# Reading a thioredoxin surface, one substitution at a time

The binder in this post covers the patch of a thioredoxin where its active-site loop meets neighboring loops. Thioredoxins use a pair of cysteines in that region to reduce disulfide bonds in other proteins. This one comes from an Armatimonadota bacterium, and the sequence shown may be a single domain of it.

Target, thioredoxin: MAVPKNPQSRVTAVKNISSSAKSVKKTKPAAQAKLPKLVDLGAEKCMPCKMMVPVLEELRKEYKGKLEVVFIDVWKDRDAGEKYKIRAIPTQIFYDKNGKELARHEGYIPKEDIIKIFKEKGVEL

Everything here, from the structures to the effects on binding, is computed; nothing has been measured in a laboratory.

The binder is a 67-residue miniprotein with a sheet and a helix.

Starting design: NNPNRRILIVYIYGEKYTIYIDPEEGGRYLVQFFDSKGGATARHAKSERDMKRIIREYIEETKRRLQ

A model of the two together, with the target as the first chain:
């Protein structure tokens, strides 16, 4: 029996015709649309890290639903600096929607340059 | 308002760089680098020797970038 696209089985389909029911869009865990992500690693006493605060706030507002923005304080989470293998703060790490690391930047970076980096790496926000 | 902060000013090919060296507990330092065009970054140093190495690396990297 050919199974071009029909179930396992059974069926056929039968009840059925086909397959269709099964090809319903899956649902969604979707409630969980995957998004590209920006992780900014920094610390409270670091002035360049403080300069990132308004940048991250603007990104969160302007790209709500299109970009996940995460800040990690490496002073409070001391393992994070080693886990991400950073040497400088602030550091931004750019991820596509599938969690693949696209790029890194060390130091202060303005919002428009963040958007440009995503675009150069194939992520249009 | 950090009385233990040292400030170094360095010119590299005519451009001004300001370096803050803030001692932290345990003989460590926070070293912060500011260029004249809004660029800014920082690194933690584990010791005075590490702080001096970090500053030298920054200056050398900056010279290469500007060439």
């Amino acid at each position: 029996m050919a199974v071009p696209k029909n179930p396992q089985s059974r069926v056929t389909a039968v009840k059925n015709i086909s397959s269709s029911a099964k090809s319903v869009k899956k649902t969604k865990p979707a409630a969980q649309a995957k998004l590209p992500k920006l992780v900014d690693l920094g610390a409270e006493k670091c002035m360049p890290c403080k300069m990132m605060v308004p940048v991250l706030e603007e990104l969160r507002k302007e790209y709500k639903g299109k970009l996940e923005v995460v800040f990690i304080d490496v002073w409070k989470d001391r393992d994070a600096g080693e886990k991400y293998k950073i040497r400088a703060i602030p550091t931004q790490i750019f991820y596509d929607k599938n969690g693949k690391e696209l790029a890194r930047h060390e130091g202060y970076i303005p919002k428009e340059d963040i958007i440009k980096i995503f675009k150069e790496k194939g992520v249009e926000l | 308002n950090n009385p233990n902060r040292r400030i170094l000013i360095v010119y590299i090919y005519g451009e001004k760089y300001t370096i803050y060296i803030d001692p932290e507990e345990g003989g460590r330092y926070l070293v912060q680098f500011f260029d004249s065009k809004g660029g800014a970054t920082a690194r933690h140093a584990k010791s005075e020797r590490d702080m001096k190495r970090i500053i030298r690396e920054y200056i050398e990297e900056t010279k290469r970038r500007l060439q």

On the target, the covered surface has three parts. The first is the active-site stretch: Lys45, Cys46, Met47, Pro48 and Met51. The second is Trp75, a large exposed aromatic. The third is a pair of loop segments, Arg87 to Ile89 and Gly107 to Tyr108, with Glu106 beside them.

The binder meets this surface mostly with strands. On strand 3, Leu30 packs against Lys45, Phe34 rests on Met47 and Pro48, and the Gln32 side chain hydrogen-bonds to the backbone of Met47. On strand 4, the backbones of Ala40 and Ala42 pair with those of target Tyr108 and Ile89. Between them, the Thr41 side chain hydrogen-bonds to Ile89's backbone. Arg43 lies along Arg87 and Ala88, while His44 and Glu24 flank Trp75. From the helix, Glu61 forms a salt bridge with Arg87.

Each variant below changes one or two binder residues in the working design, the best version so far.

## A40Q + R43D

What happens when strand 4 takes a glutamine at position 40 and an aspartate at position 43? The pair is predicted to be strongly damaging, and the working design stays as it was.

Ala40 is a small residue packed on target Pro48, and Arg43 covers Arg87 and Ala88 while its side chain hydrogen-bonds to the backbone of Arg87. The model gives no reliable placement for either replacement, so the new contacts cannot be read. Glutamine is much bulkier than alanine, which may be a problem beside Pro48, but the two effects cannot be separated here.

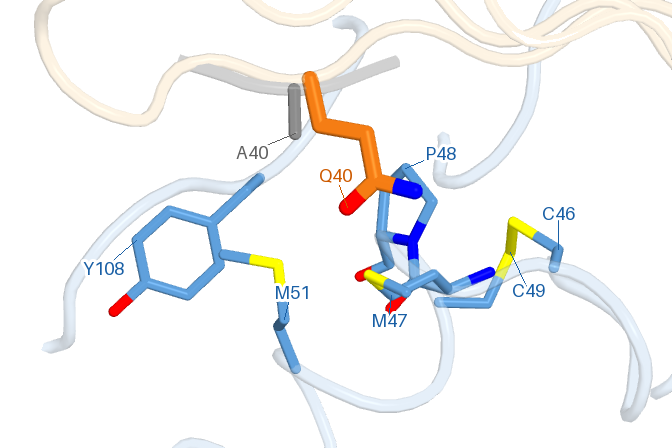
Close-up of A40Q laid onto the earlier design's pose, with the old side chain in gray, the new one in orange and target residues Cys46, Met47, Pro48, Cys49, Met51 and Tyr108 in blue. Only one of the repeated predictions is pictured each time, with dashes for its possible hydrogen bonds; a bond that most other predictions lack is treated as absent in the text.

## A40R + T41F

Can the same strand carry an arginine at 40 and a phenylalanine at 41? This variant is predicted to be severely damaging, so Ala40 and Thr41 remain.

Arg40 keeps the backbone hydrogen bond with target Tyr108 but loses the packing on Pro48. Phe41 gives up the side-chain hydrogen bond to Ile89's backbone and makes only glancing contact with the loops around it. The binder also shifts, and both Arg43's packing on Arg87 and Glu61's salt bridge to that residue disappear. Two large side chains replacing two smaller ones probably push the strand out of place, though how much each contributes is unknown.

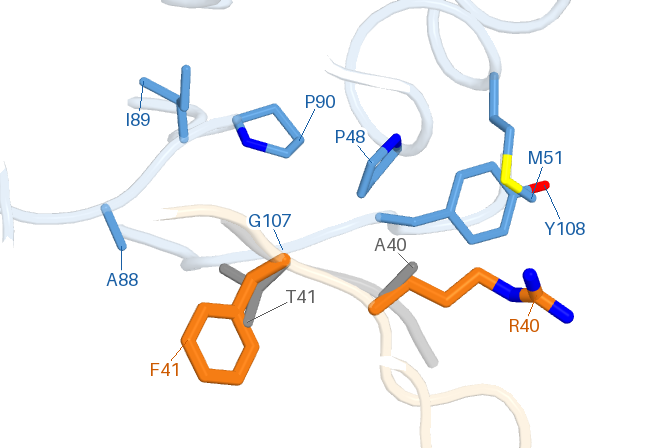
Close-up of A40R + T41F beside target residues Pro48, Met51, Ala88, Ile89, Pro90, Gly107 and Tyr108.

## F34W

Is a bigger aromatic welcome at position 34, on strand 3? The substitution is predicted to be highly damaging, and Phe34 stays.

The contacts alone would not suggest this. Phe34 packs on target Met47 and Pro48; Trp34 touches both and reaches Met51 as well. But the whole binder moves in the model. A plausible reading is that tryptophan is too large to fit here without that shift, so extra local contact comes at a cost elsewhere.

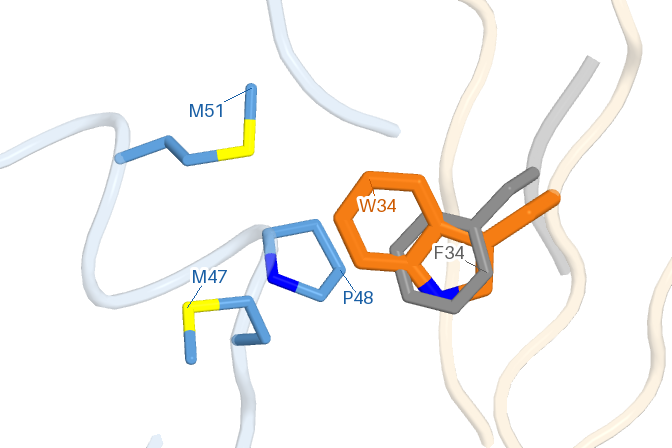
Close-up of F34W with target residues Met47, Pro48 and Met51.

## A40L

How does position 40 respond to a purely greasy side chain, with nothing else changed? Leucine is predicted to be strongly damaging, and alanine is kept.

Leu40 retains the backbone pairing with target Tyr108, yet no longer packs on Pro48. The pose shifts, Phe34 loses its own hold on Pro48, and Thr41 loses its hydrogen bond to Ile89's backbone. Since leucine is nonpolar, polarity is not the difficulty; its size is the likelier one.

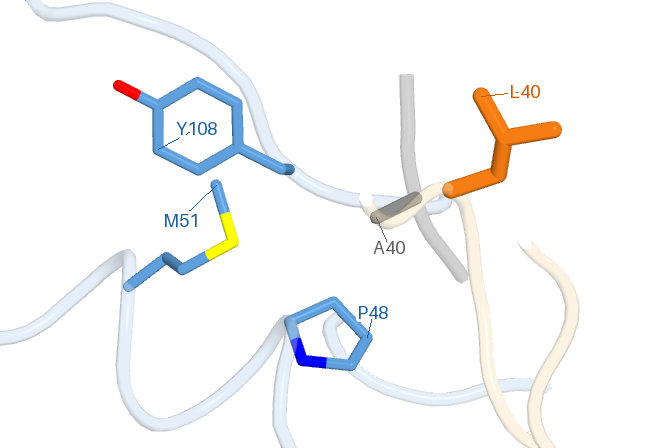
Close-up of A40L near target residues Pro48, Met51 and Tyr108.

## L30H

Could histidine stand in for leucine at position 30, on strand 3? It is predicted to be severely damaging, and the working design keeps Leu30.

Leu30 is a nonpolar side chain lying against target Lys45. His30 has no dependable position in the model, so there is no new contact to compare. The swap exchanges a greasy side chain for a more polar ring, and that loss of hydrophobic character may be what hurts.

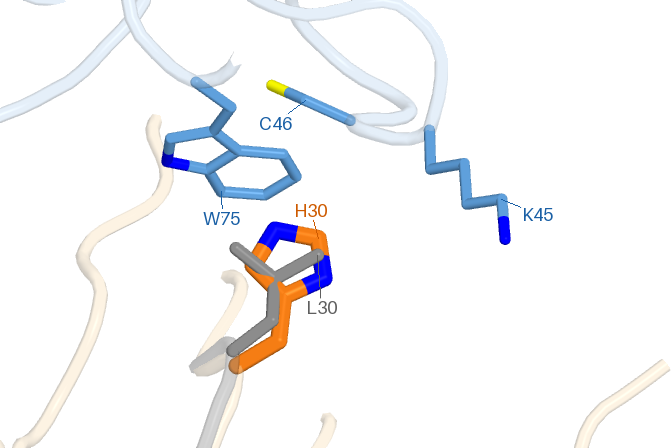
Close-up of L30H with target residues Lys45, Cys46 and Trp75.

## L30A + A40H

What if position 30 shrinks to alanine while position 40 grows to histidine? Together these substitutions are predicted to be profoundly damaging, and neither is carried forward.

Leu30 contributes packing on Lys45, and Ala40 contributes packing on Pro48 plus the backbone link to Tyr108. Neither new residue is placed with confidence. Alanine offers much less surface than leucine, and histidine needs more room than alanine, so either change could plausibly do harm. The variant does not say which matters more.

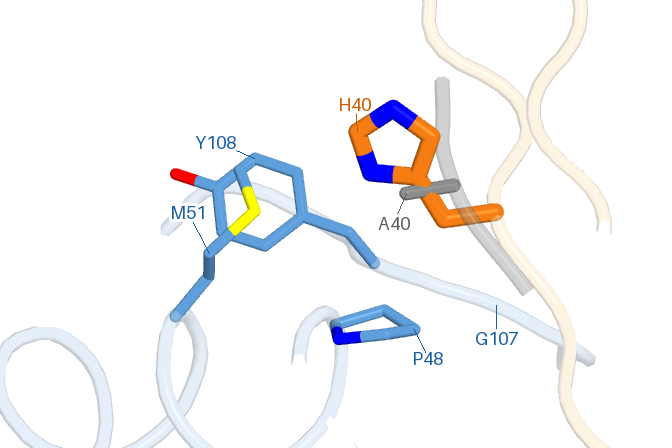
Close-up of A40H, one of the two substitutions, near target residues Pro48, Met51, Gly107 and Tyr108.

## A42S

Does a small polar residue suit position 42, where strand 4 pairs with target Ile89? Serine is predicted to be damaging, though less drastically than a substitution like A40L, and Ala42 remains.

Ser42 keeps the backbone pairing with Ile89 and adds a hydrogen bond from its own side chain to that residue's backbone. At the same time, neighboring Thr41 loses its side-chain bond to the same backbone. One polar contact seems to replace another, which may explain the lack of a gain but does not fully account for the decline.

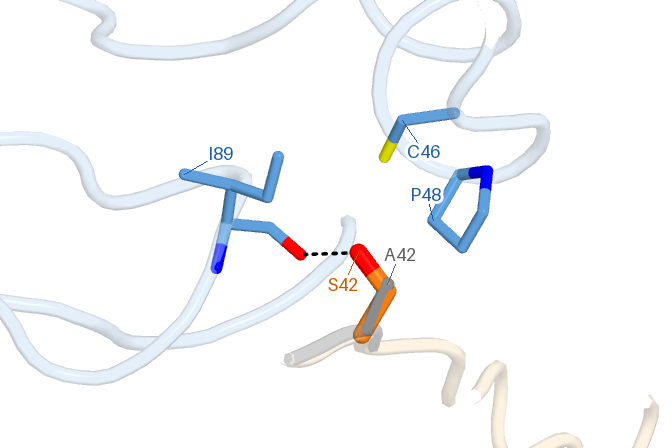
Close-up of A42S with target residues Cys46, Pro48 and Ile89.

## R28E + T41V

What do a charge reversal at position 28 and a valine at position 41 do together? The pair is predicted to be advantageous. Both Glu28 and Val41 enter the working design.

Position 28 is on strand 3 and has no lasting contact with the target before or after the change. Position 41 does change its role: Thr41's hydrogen bond to Ile89's backbone gives way to Val41 packing on target Gly107. Valine is close to threonine in size but nonpolar, so it may suit contact with this loop better. The pose also shifts, and the benefit cannot be assigned to either substitution alone.

In this updated model, Leu30 reaches Cys46 as well as Lys45, Ala40 touches Met51 as well as Pro48, and Glu24 forms a salt bridge with Lys45.

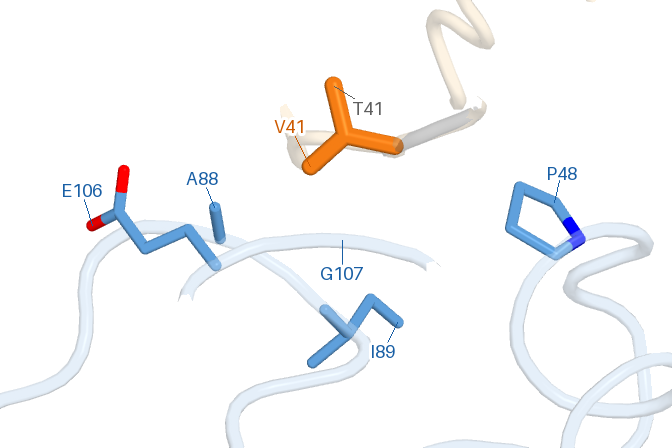
Close-up of T41V with target residues Pro48, Ala88, Ile89, Glu106 and Gly107.

## Y20F + R43E

Arg43 sits close to target Arg87, positive beside positive. Does a glutamate there, combined with phenylalanine at position 20, improve matters? The variant is predicted to be severely damaging, and Tyr20 and Arg43 stay.

On paper the contacts look attractive. Phe20, on strand 2, packs on target Met47, which Tyr20 only grazes. Glu43 still covers Arg87 and Ala88 and gains a salt bridge with Arg87. However, Arg43's side-chain hydrogen bond to Arg87's backbone is gone, and so is Glu61's salt bridge. Glu43 may simply take over a partner that Glu61 already had, but that hardly explains so large a drop.

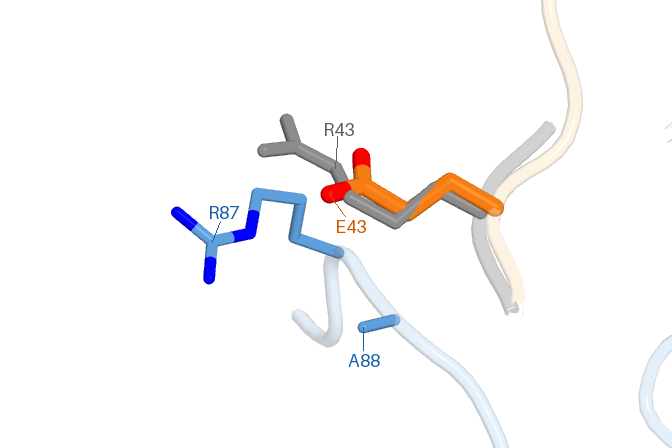
Close-up of R43E with target residues Arg87 and Ala88.

## E24L

Glu24, on strand 2, now has two partners: a salt bridge with target Lys45 and packing against Trp75. What happens if leucine takes its place? The substitution is predicted to be advantageous, and Leu24 joins the working design.

The salt bridge disappears, while the packing on Trp75 remains. A nonpolar side chain is a natural match for a large aromatic surface, and here that match appears to be worth more than the lost charge pair. As the only substitution in the variant, E24L can be credited with the predicted gain.

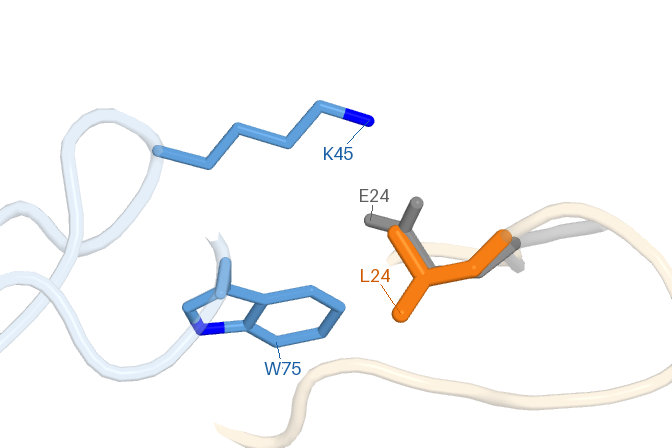
Close-up of E24L with target residues Lys45 and Trp75.

## A40L in the updated design

Does position 40 treat leucine differently now that its surroundings have changed? It does not: the substitution is again predicted to be strongly damaging, and Ala40 stays.

In the current model Ala40 packs on target Pro48 and Met51. Leu40 loses both contacts, keeping only the backbone hydrogen bond with Tyr108, and Phe34 again loses its packing on Pro48. The repeat supports the idea that space is tight at this position.

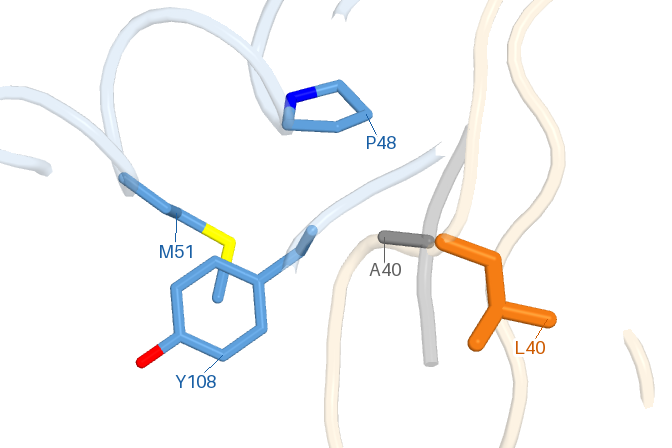
Close-up of A40L in the updated design, with target residues Pro48, Met51 and Tyr108.

## A42L

How does position 42 cope with a larger, nonpolar side chain? Leucine is predicted to be severely damaging, so alanine is retained.

Ala42 contributes its backbone hydrogen bond to target Ile89. With leucine the model finds no trustworthy arrangement, so the fate of that bond is unclear. Like serine, leucine is larger than alanine, and its greater bulk may be harder to accommodate.

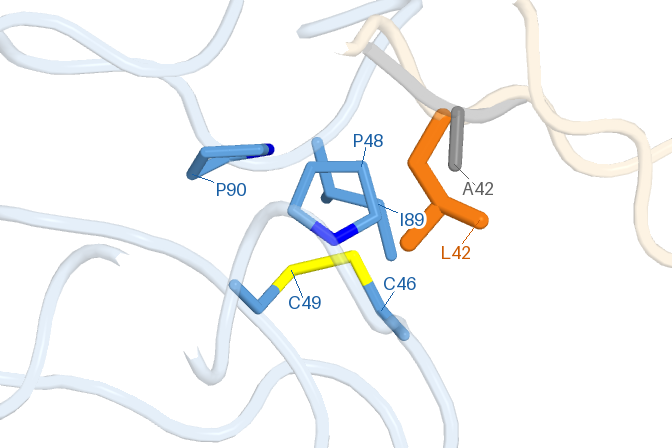
Close-up of A42L laid onto the earlier design's pose, with target residues Cys46, Pro48, Cys49, Ile89 and Pro90.

## L30K

Can position 30 carry a long, charged side chain? Lysine is predicted to be highly damaging, and Leu30 is kept.

Leu30 packs on target Lys45 and Cys46, whereas Lys30 cannot be placed reliably. Lysine swaps a nonpolar end for a positive charge, in a spot where the target already presents a lysine. Repulsion between like charges is a reasonable suspicion.

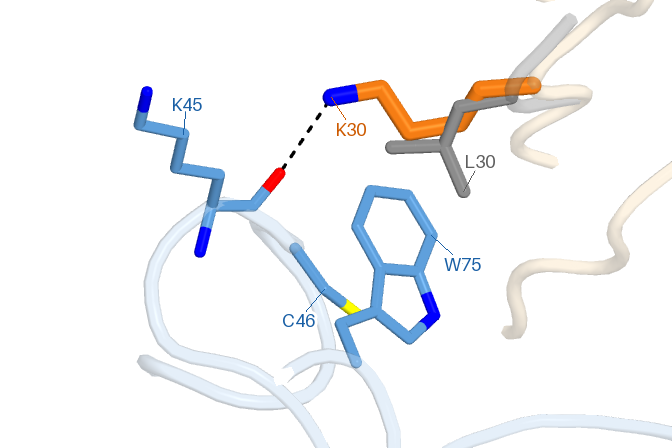
Close-up of L30K with target residues Lys45, Cys46 and Trp75.

## A42L + E61K

What if leucine at 42 is paired with a charge reversal at position 61, on the helix? The combination is predicted to be profoundly damaging, and the working design is unchanged.

Glu61 forms a salt bridge with target Arg87, so a lysine there would set positive against positive. Neither new side chain has a confident position, however. Because A42L is predicted to be severely damaging by itself, this variant reveals little about E61K.

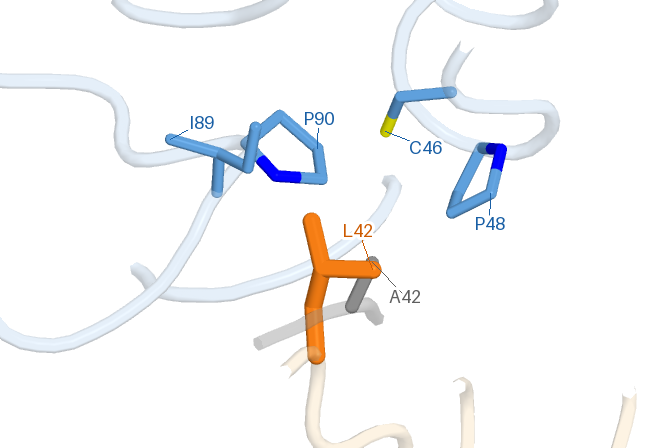
Close-up of A42L, one of the two substitutions, with target residues Cys46, Pro48, Ile89 and Pro90.

## R5Q + L30H

Does histidine at position 30 fare differently in the updated design, alongside glutamine at position 5? The pair is predicted to be strongly damaging, and Arg5 and Leu30 remain.

Arg5 lies in a loop and only brushes target Met47; Gln5 has no stable contact at all. His30 now has a readable position, packing on Trp75 instead of Lys45 and Cys46. Leu24 loses its own packing on Trp75, so His30 may be displacing a better-suited nonpolar partner.

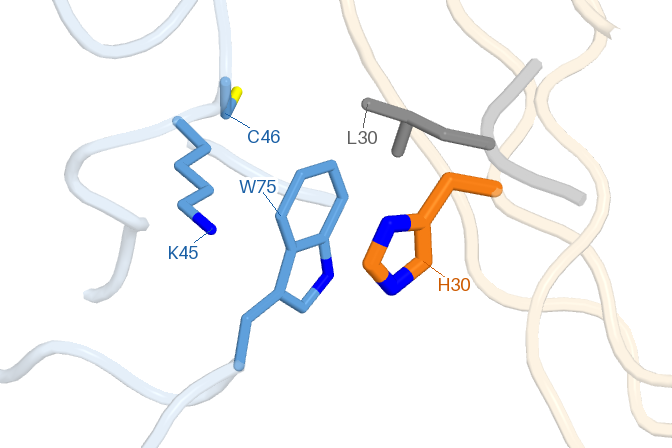
Close-up of L30H with target residues Lys45, Cys46 and Trp75.

## L24E + T62A

What if glutamate returns to position 24, with alanine at position 62 on the helix? The variant is predicted to be damaging, though not drastically so, and Leu24 and Thr62 stay.

Glu24 regains its salt bridge with target Lys45 but loses the packing on Trp75 that Leu24 provides. Position 62 has no steady target contact in either version. The result agrees with the gain predicted for E24L, although T62A could also play a part.

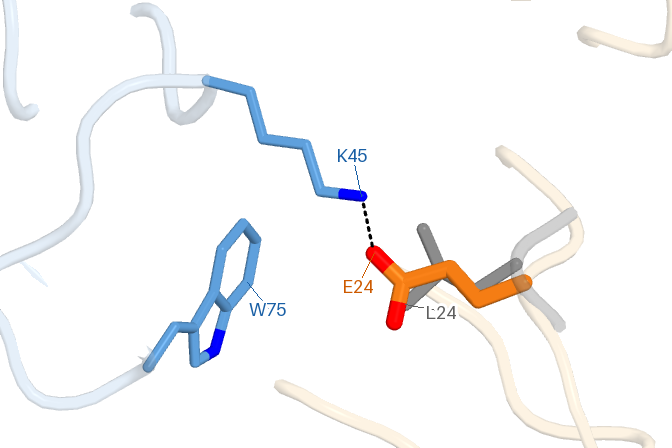
Close-up of L24E with target residues Lys45 and Trp75.

## The design that comes out ahead

The best design overall carries three substitutions, E24L, R28E and T41V, and is predicted to be better than the starting point.

Final design: NNPNRRILIVYIYGEKYTIYIDPLEGGEYLVQFFDSKGGAVARHAKSERDMKRIIREYIEETKRRLQ

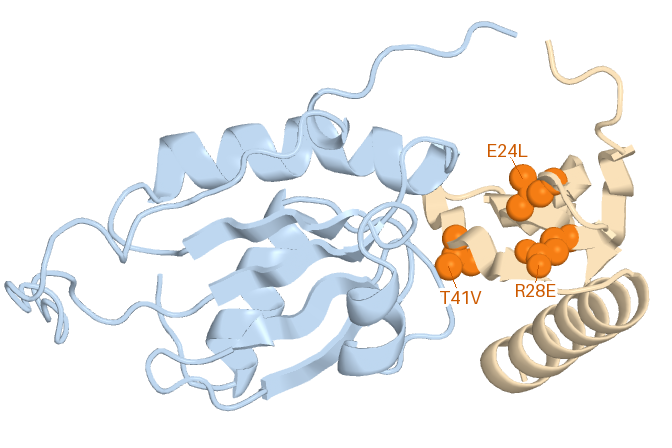
The whole final complex, with the target in pale blue, the binder in pale orange and the side chains that differ from the starting design as orange spheres.

## What this target wants from a binder

The predictions favor nonpolar side chains over the active-site stretch and Trp75. Position 24 does best with leucine against Trp75, even without a salt bridge to Lys45. Position 30 also favors leucine: histidine and lysine are each predicted to be strongly damaging there, and alanine fares badly in a pair. At position 34, phenylalanine is favored over the larger tryptophan.

Strand 4 needs small residues where it runs close to the target. Every larger residue tried at position 40 is in a strongly damaging variant, and leucine is so by itself in two versions of the design. Position 42 also favors alanine, with serine predicted to be harmful and leucine more so. At 41, valine appears in an improved pair and phenylalanine in a poor one, so a compact nonpolar residue is a sensible but unproven choice.

Around Arg87, the predictions favor keeping Arg43 together with Glu61, despite the like charges of Arg43 and Arg87. Acidic replacements at 43 appear only in damaging pairs, so their individual effects remain open.

The broader caution is to avoid judging a substitution by its new contacts alone. F34W touches more of the target and R43E gains a salt bridge, yet both belong to variants predicted to be much worse. What a change disturbs nearby can matter as much as what it adds.